The target is the Lrp/AsnC ligand binding domain-containing protein from Candidatus Nitrosotenuis chungbukensis.

Target sequence: MSESGPTMFVLISCTDGETGKTIEHLQKISSVKEIRSTDGLYDIIIKVESKTDEEFKHMFNHKIRSLDSIKYTMTLEAIDSTTY

Starting nanobody, numbered sequentially: QVQLVESGGGLVQAGGSLRLSCAASGLWSSIYLMGWFRQAPGKEREFVAAIDSGGNTYYADSVKGRFTISRDNSKNTQYLQMNSLKPEDTAVYYCAAFAPPPRSEFSLTAYWGQGTQVTVSS

This is the structural model for those sequences.
């Protein structure tokens, strides 16, 4: 239906030289709505829209955490504003 | 030159409150994601709170319910209200912003403040 689930950002640090390949994998994940490269502590910022927290956890564990090219991640979770 | 200017840090007793400010003049309207990170001695820098271009807010689990991020578009400033502070919140707090360089459709540049010390005594 048209009801949106939680929006999350995930900051991703990649193994050296692996950022491009990691972006290619992320582009195939339907819940990943935006992908941006960045610099400093992290290499990639993604915006994820999932229907539920459980759907996010399933995708994250099976499609992101499983990538050998990723060193570590930080998830920015939970929209502060509550809709009824 | 883009500069992020932090203020509001200091020493506070456990259970107390502090309000951090981060002014981002000249960058404000282009920011994709802005927020706060912190780094305690001997530890890696960690995420605290963020606000996106649409005004949605995001929090680390360790601060959820205690910290509130907000912004004031009239002052080009974002705020981190920190309540119910604990000794483990002791760190240097960095304001950060991620914004595209000119003509970039994909890349963001990370901008960091110099940091402000928050010390929570028991």
């Amino acid at each position: 239906m048209s009801e949106s689930g939680p929006t999350m950002f995930v900051l991703i640090s990649c193994t050296d030289g692996e950022t491009g390949k990691t972006i290619e994998h992320l582009q195939k994940i339907s819940s990943v709505k935006e992908i941006r490269s960045t610099d400093g502590l992290y290499d990639i910022i993604i915006k994820v829209e999932s229907k539920t927290d459980e759907e996010f956890k399933h995708m994250f564990n099976h499609k992101i955490r499983s990538l050998d090219s990723i060193k570590y991640t930080m998830t920015l979770e939970a929209i502060d504003s509550t809709t009824y | 030159q883009v500069q992020l200017v932090e203020s509001g840090g200091g020493l506070v007793q456990a259970g107390g409150s502090l309000r951090l400010s981060c002014a981002a003049s000249g960058l404000w309207s282009s920011i994709y994601l802005m927020g706060w990170f912190r780094q305690a001695p001997g530890k890696e820098r960690e995420f605290v709170a963020a606000i996106d271009s649409g005004g949605n807010t995001y929090y680390a689990d360790s601060v959820k319910g205690r910290f509130t991020i907000s912004r004031d578009n009239s002052k080009n400033t974002q705020y981190l209200q920190m309540n119910s502070l604990k000794p483990e919140d002791t760190a240097v707090y960095y304001c950060a912003a991620f914004a595209p360089p000119p003509r970039s459709e994909f890349s963001l540049t990370a901008y960091w403040g110099q940091g402000t010390q928050v010390t929570v005594s028991s």

All structures and effects described here are computed predictions, not measurements.

## Step 1: T57A, S104D, S107T, A110K

The binder's T57 grazes target A78 and I79. In CDR3, S104 has no steady partner, S107 hydrogen-bonds to target S37, and the A110 backbone to D39.

Against the starting design, the first incumbent, predicted binding is judged far worse. No reliable pose emerges, so the cause is unclear.

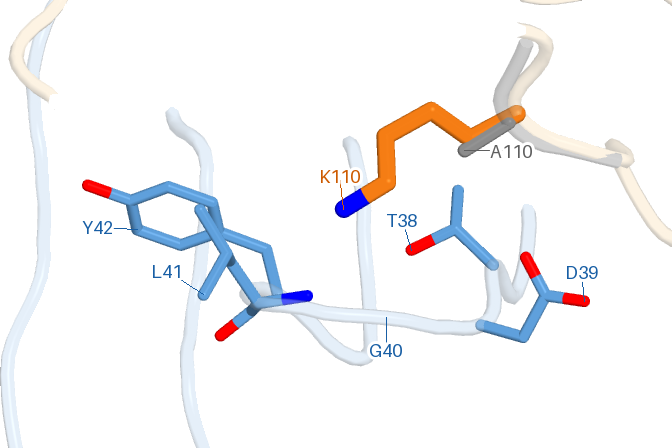
A110K near target D39 and L41, with the old side chain gray, the new one orange and target residues blue. Each close-up shows one of several predicted models, with close polar atoms joined by dashes; the description keeps to bonds found in a majority of the models.

## Step 2: Y58T, E105R, S107R

Y58 in CDR2 lies against target T7, F9, L76 and E77. E105 brushes target R36, and S107 bonds to S37.

After these changes, the binder is expected to bind more loosely. Its placement is uncertain, but losing a ring and adding positive charges near target R36 could both hurt.

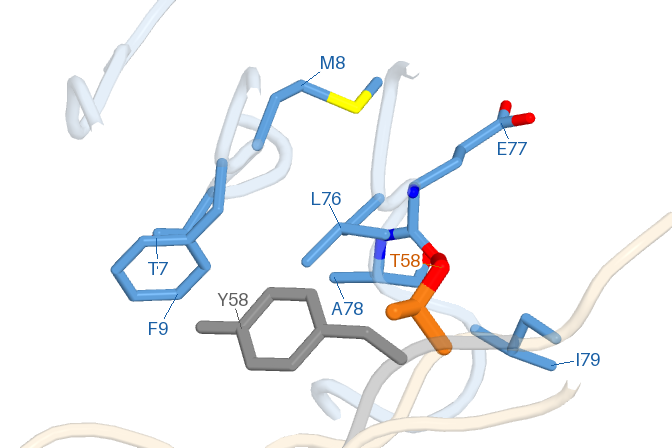
Y58T beside target T7, F9, L76 and E77.

## Step 3: T57Y, Y59K, F98I, T109H

T57 and T109 touch the target only lightly. Y59 pairs backbones with target E77, and F98 in CDR3 rests on target I45.

Scoring suggests much poorer predicted binding. Without a trustworthy pose, no single change can be blamed.

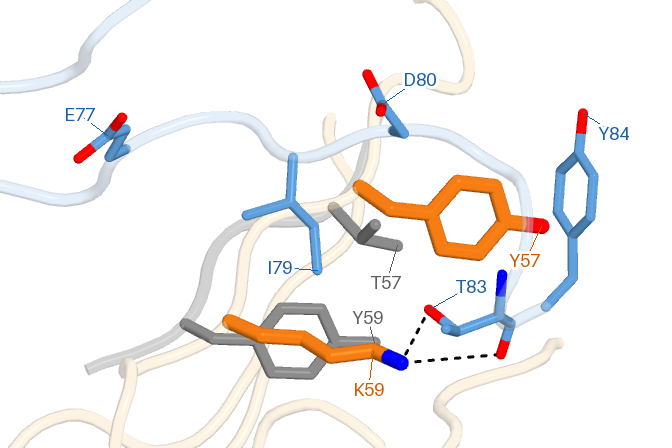
T57Y and Y59K near target E77 and I79.

## Step 4: L33I, D52M, T57R, A110N

L33 in CDR1 and D52 in CDR2 both press on target F9. T57 skims target A78 and I79, and A110 bonds to D39.

With these applied, modelled binding is greatly reduced. The pose is unresolved, though reshaping two neighbours of target F9 may spoil the fit.

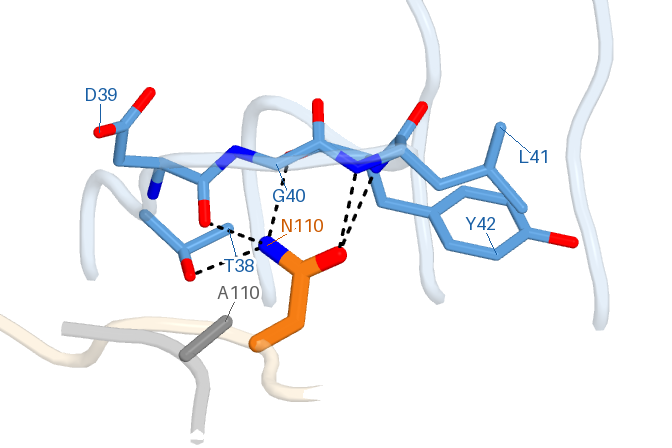
A110N beside target residues T38 to Y42.

## Step 5: G54D, Y58F, A110E

G54 in CDR2 has no steady contact, Y58 covers the patch around target F9, and A110 offers only its backbone bond to D39.

This variant's predicted binding is judged better, and it becomes the incumbent. E110 keeps that bond, packs on target T38 and G40, and hydrogen-bonds to T38 and the backbone of L41 and Y42. Carboxylates suit exposed backbone NH groups, which may explain the gain, though the changes are not separated. F58 adds target A78 to its contacts, and D54 just reaches K47.

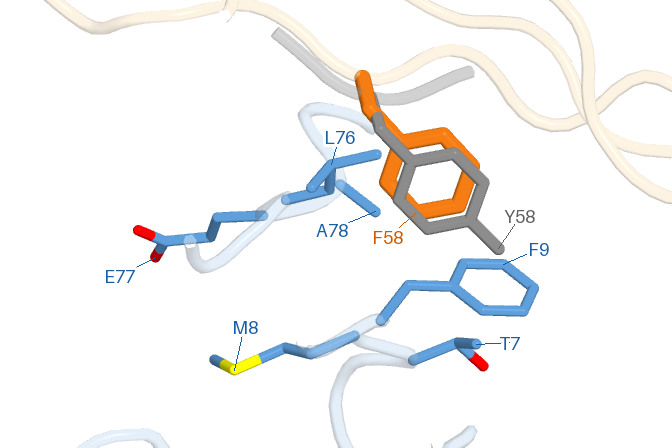
Y58F among target T7, F9, L76, E77 and A78.

## Step 6: D54T, L108T, T109S

D54 grazes target K47, and T109 grazes D39. L108 in CDR3 packs on target R36 and T38 and pairs backbones with S37.

The binder is now predicted to bind more loosely. T108 keeps the same partners and S109 stays marginal, but T54 loses target K47. The bonds from F106 to target R36 and from S107 to S37 also vanish, suggesting a less well seated CDR3.

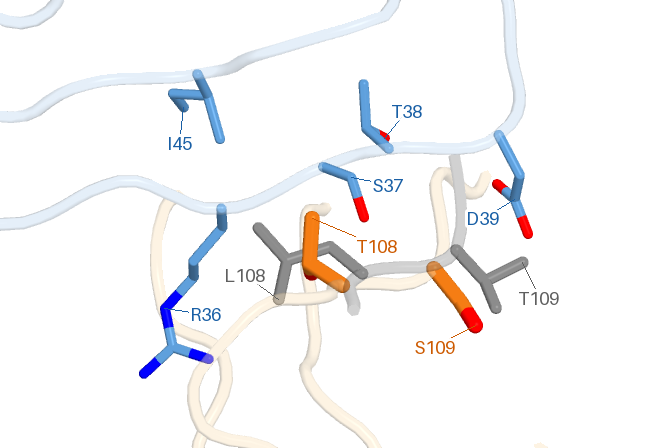
L108T and T109S along target R36 to D39.

## Step 7: P100D, P101V, E105P, S107A

Within CDR3, P100 brushes target R36 and P101 has no steady partner. The E105 backbone bonds to target R36, and S107 to S37.

Scoring suggests better predicted binding, so all four changes are carried forward. D100 forms a salt bridge with target R36, a plausible source of the gain. P105 retains the backbone bond and may stiffen the loop. V101 remains free, and A107 gives up its hydrogen bond, which appears dispensable here.

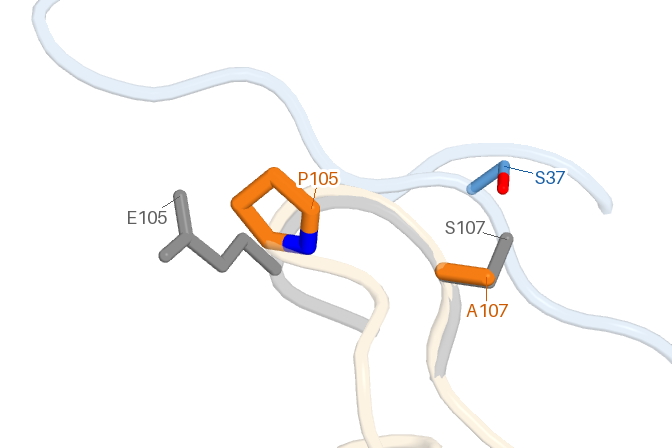
S107A and E105P near target S37.

## Step 8: W28T, N56T, T57L

W28 in CDR1 and N56 in CDR2 have no steady contacts. In the incumbent, T57 pairs backbones with target I79.

With these applied, modelled binding is enhanced, giving a new incumbent. T28 stays off the target, T56 and L57 merely graze A78, and the I79 bond is gone. The contacts do not explain the improvement.

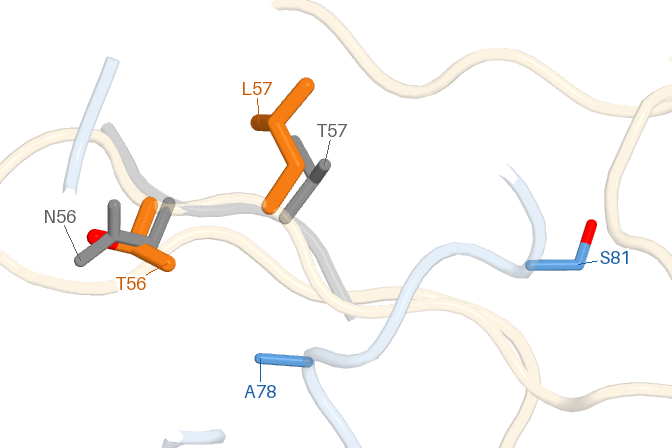
T57L and N56T near target A78 and S81.

## Step 9: L33E, D52F, D54E, L108T

L33 and D52 flank target F9, and D54 now forms a salt bridge with K47. L108 packs on target R36, T38 and I45.

Against the incumbent, predicted binding is judged far worse. No dependable pose results, but a charge at binder position 33 may suit the nonpolar F9 ring poorly.

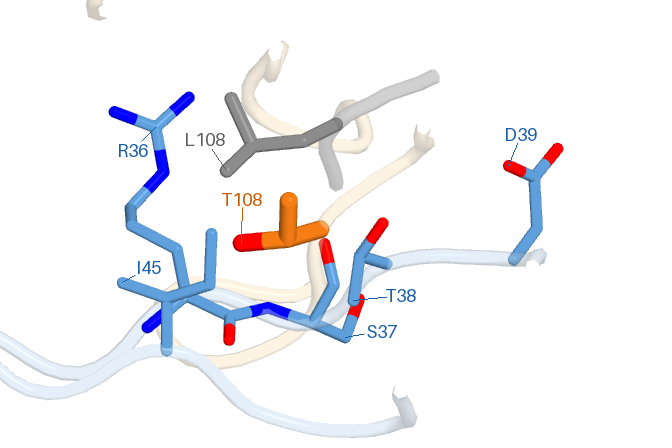
L108T, laid onto the incumbent's pose, near target R36, T38 and I45.

## Step 10: Y32L, L57A, F58Y, F106R

Y32 in CDR1 packs on target F9 and R36 and hydrogen-bonds to E34. L57 grazes target A78, and F58 covers the F9 patch. F106 in CDR3 lies against target I23, I35, R36 and S37.

After these changes, the binder is expected to bind more loosely. L32 holds only target F9, Y58 loses T7, A57 stays marginal, and R106 keeps just its backbone bonds. Thinner packing and the lost E34 bond are likely contributors.

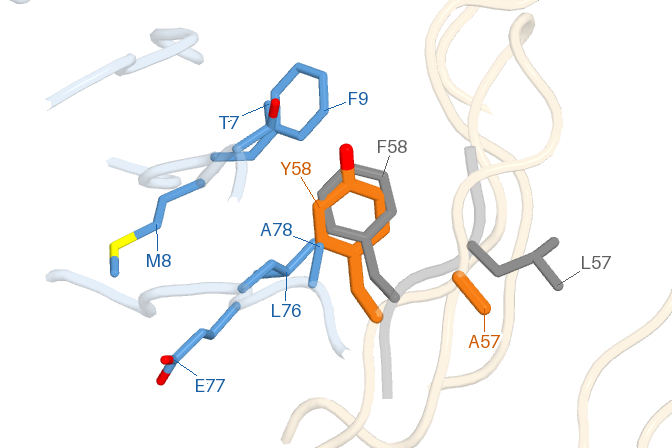
F58Y and L57A near target F9, L76 and A78.

## Step 11: Y59E, F98L, E110D

Y59 pairs backbones with target E77, F98 rests on I45, and E110 grips the T38 to L41 loop.

Scoring suggests poorer predicted binding. E59 keeps its bond and adds target I79, while L98 trades I45 for T38. D110 bonds to the backbone of target G40 and L41 but loses T38 and D39. Aspartate may be too short to span this loop.

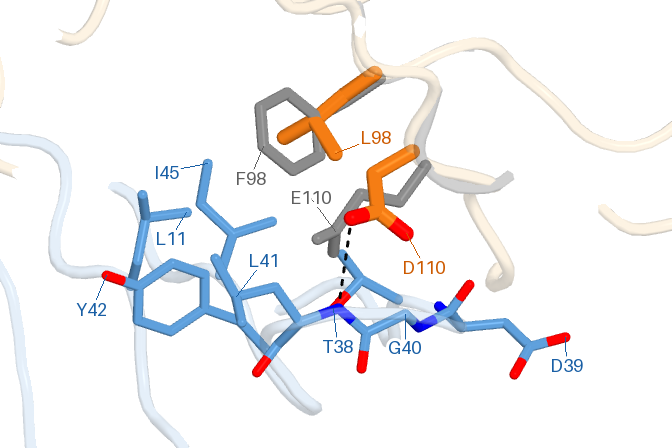
E110D and F98L near target T38 to Y42 and I45.

## Step 12: L57R, Y59P, P105M, F106Y

L57 grazes target A78, and Y59 bonds to E77. P105 and F106 both bond to target R36, with F106 also packing around I23 and I35.

With these applied, modelled binding is roughly maintained, and the incumbent stays. R57 gains a backbone bond with target I79, and P59, lacking a backbone NH, swaps the E77 bond for packing on I79. M105 loses its bond, and Y106 keeps only backbone bonds. Gains and losses may cancel.

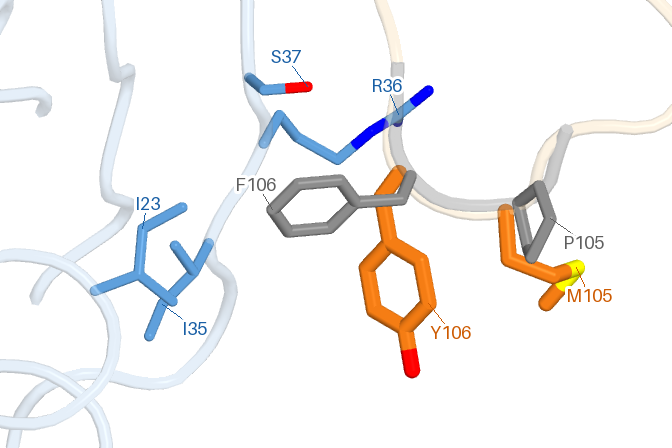
F106Y and P105M beside target I23 and I35 to S37.

## Step 13: D52V, F98L, L108N

D52 touches target F9. F98 and L108 share target I45, and L108 also covers R36 and T38.

This variant's predicted binding is judged far worse. V52 still meets target F9, but L33 no longer does, and L98 scarcely reaches I45. N108 loses its packing while adding hydrogen bonds to target R36 and D39. These bonds apparently cannot make up for the lost nonpolar contact.

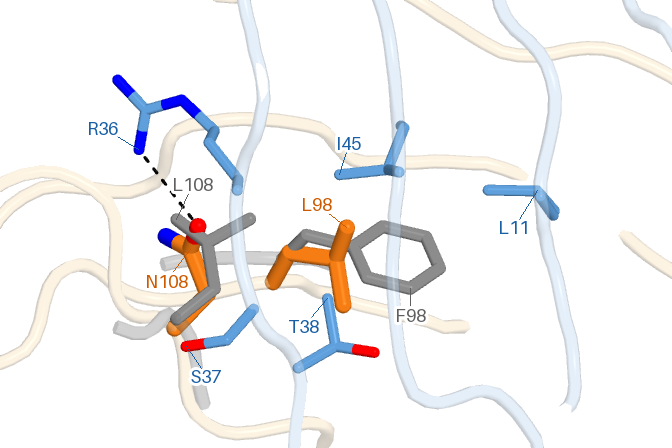
L108N and F98L near target R36, T38 and I45.

## Step 14: Y32I, D54Q, E110Y

Y32 hydrogen-bonds to target E34, D54 pairs with K47, and E110 holds the T38 to L41 loop.

After these changes, the binder is expected to bind far more loosely. No credible pose is found, but removing a hydroxyl and two carboxylates plausibly weakens three polar anchors at once.

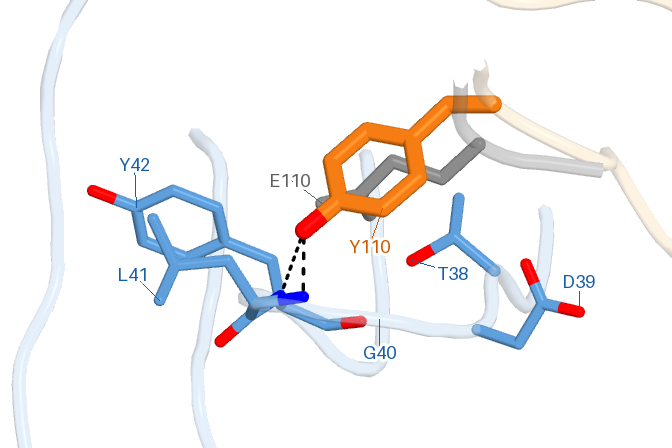
E110Y beside target residues T38 to Y42.

## Step 15: Y32F, L33W, D100R, L108K

Y32 and L33 sit on target F9. D100 forms a salt bridge with target R36, against which L108 packs.

Scoring suggests much poorer predicted binding. The pose is uncertain, though R100 and K108 may repel target R36, and W33 may crowd F9.

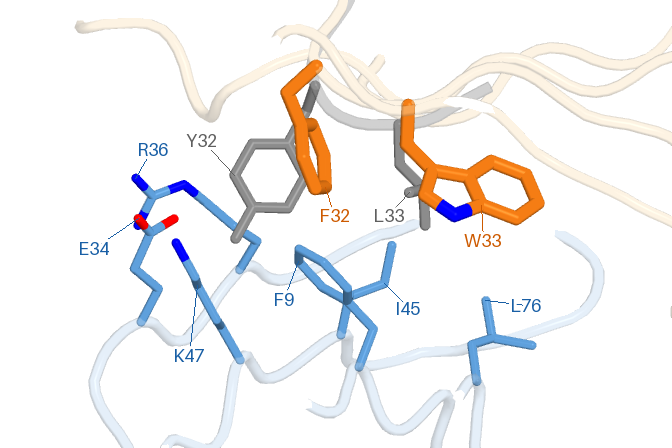
Y32F and L33W near target F9, E34 and R36.

## Step 16: Y32E, L108H, T109Q

Y32 bonds to target E34, L108 packs on R36, T38 and I45, and T109 skims T38 and D39.

With these applied, modelled binding is greatly reduced. E32 puts a negative charge beside target E34, H108 loses T38, and F106 leaves I23. Repulsion and lost packing probably outweigh the new bond from Q109 to target D39.

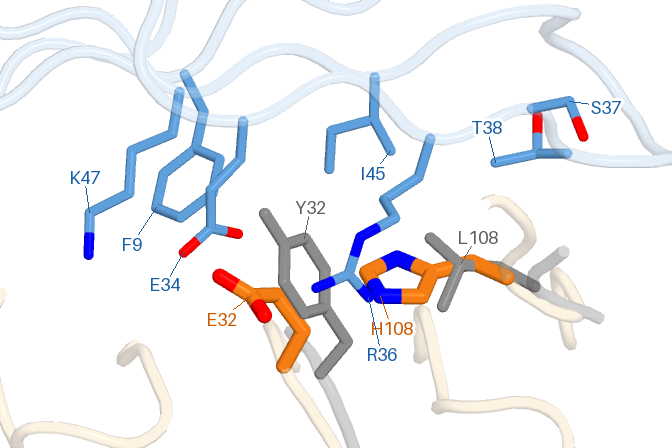
L108H and Y32E near target E34, R36 and T38.

## What the target wants

The best design comes from step 8 and is predicted to bind far better than the start, with a confidently modelled interface. It carries W28T, G54D, N56T, T57L, Y58F, P100D, P101V, E105P, S107A and A110E.

Final sequence: QVQLVESGGGLVQAGGSLRLSCAASGLTSSIYLMGWFRQAPGKEREFVAAIDSDGTLFYADSVKGRFTISRDNSKNTQYLQMNSLKPEDTAVYYCAAFADVPRSPFALTEYWGQGTQVTVSS

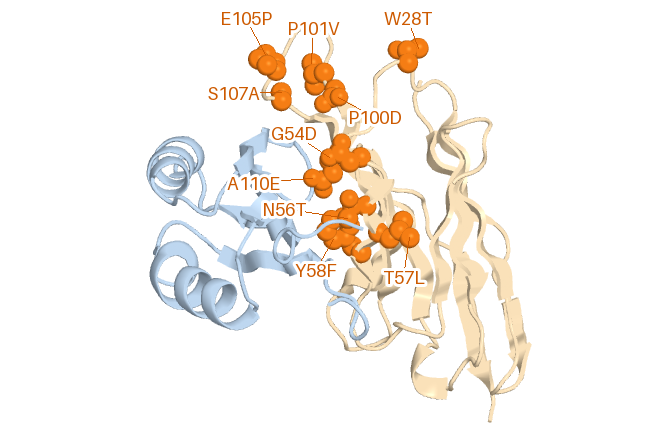
The final complex, with the target pale blue, the binder pale orange and changed side chains as orange spheres.

The predictions favor nonpolar cover for the target's strands. Binder Y32, L33 and F58 join D52 around target F9, while F98 and L108 meet target I45. F106 packs near target I23, although tyrosine there is tolerated alongside other changes. Framework F37, F47, R45 and W112, never varied, cover target L11, M74, L76 and L41.

They also favor well-placed polar groups: aspartates at binder positions 54 and 100 for target K47 and R36, glutamate at 110 for the target's T38 to L41 loop, and the Y32 hydroxyl for E34. CDR3 backbone bonds to target R36 and S37 complete the grip.

The predictions disfavor positive charge facing target R36, negative charge beside E34, smaller side chains at binder positions 58 and 98, and replacing Y32 or L108. Because every step combines changes, these preferences remain inferences from patterns across variants.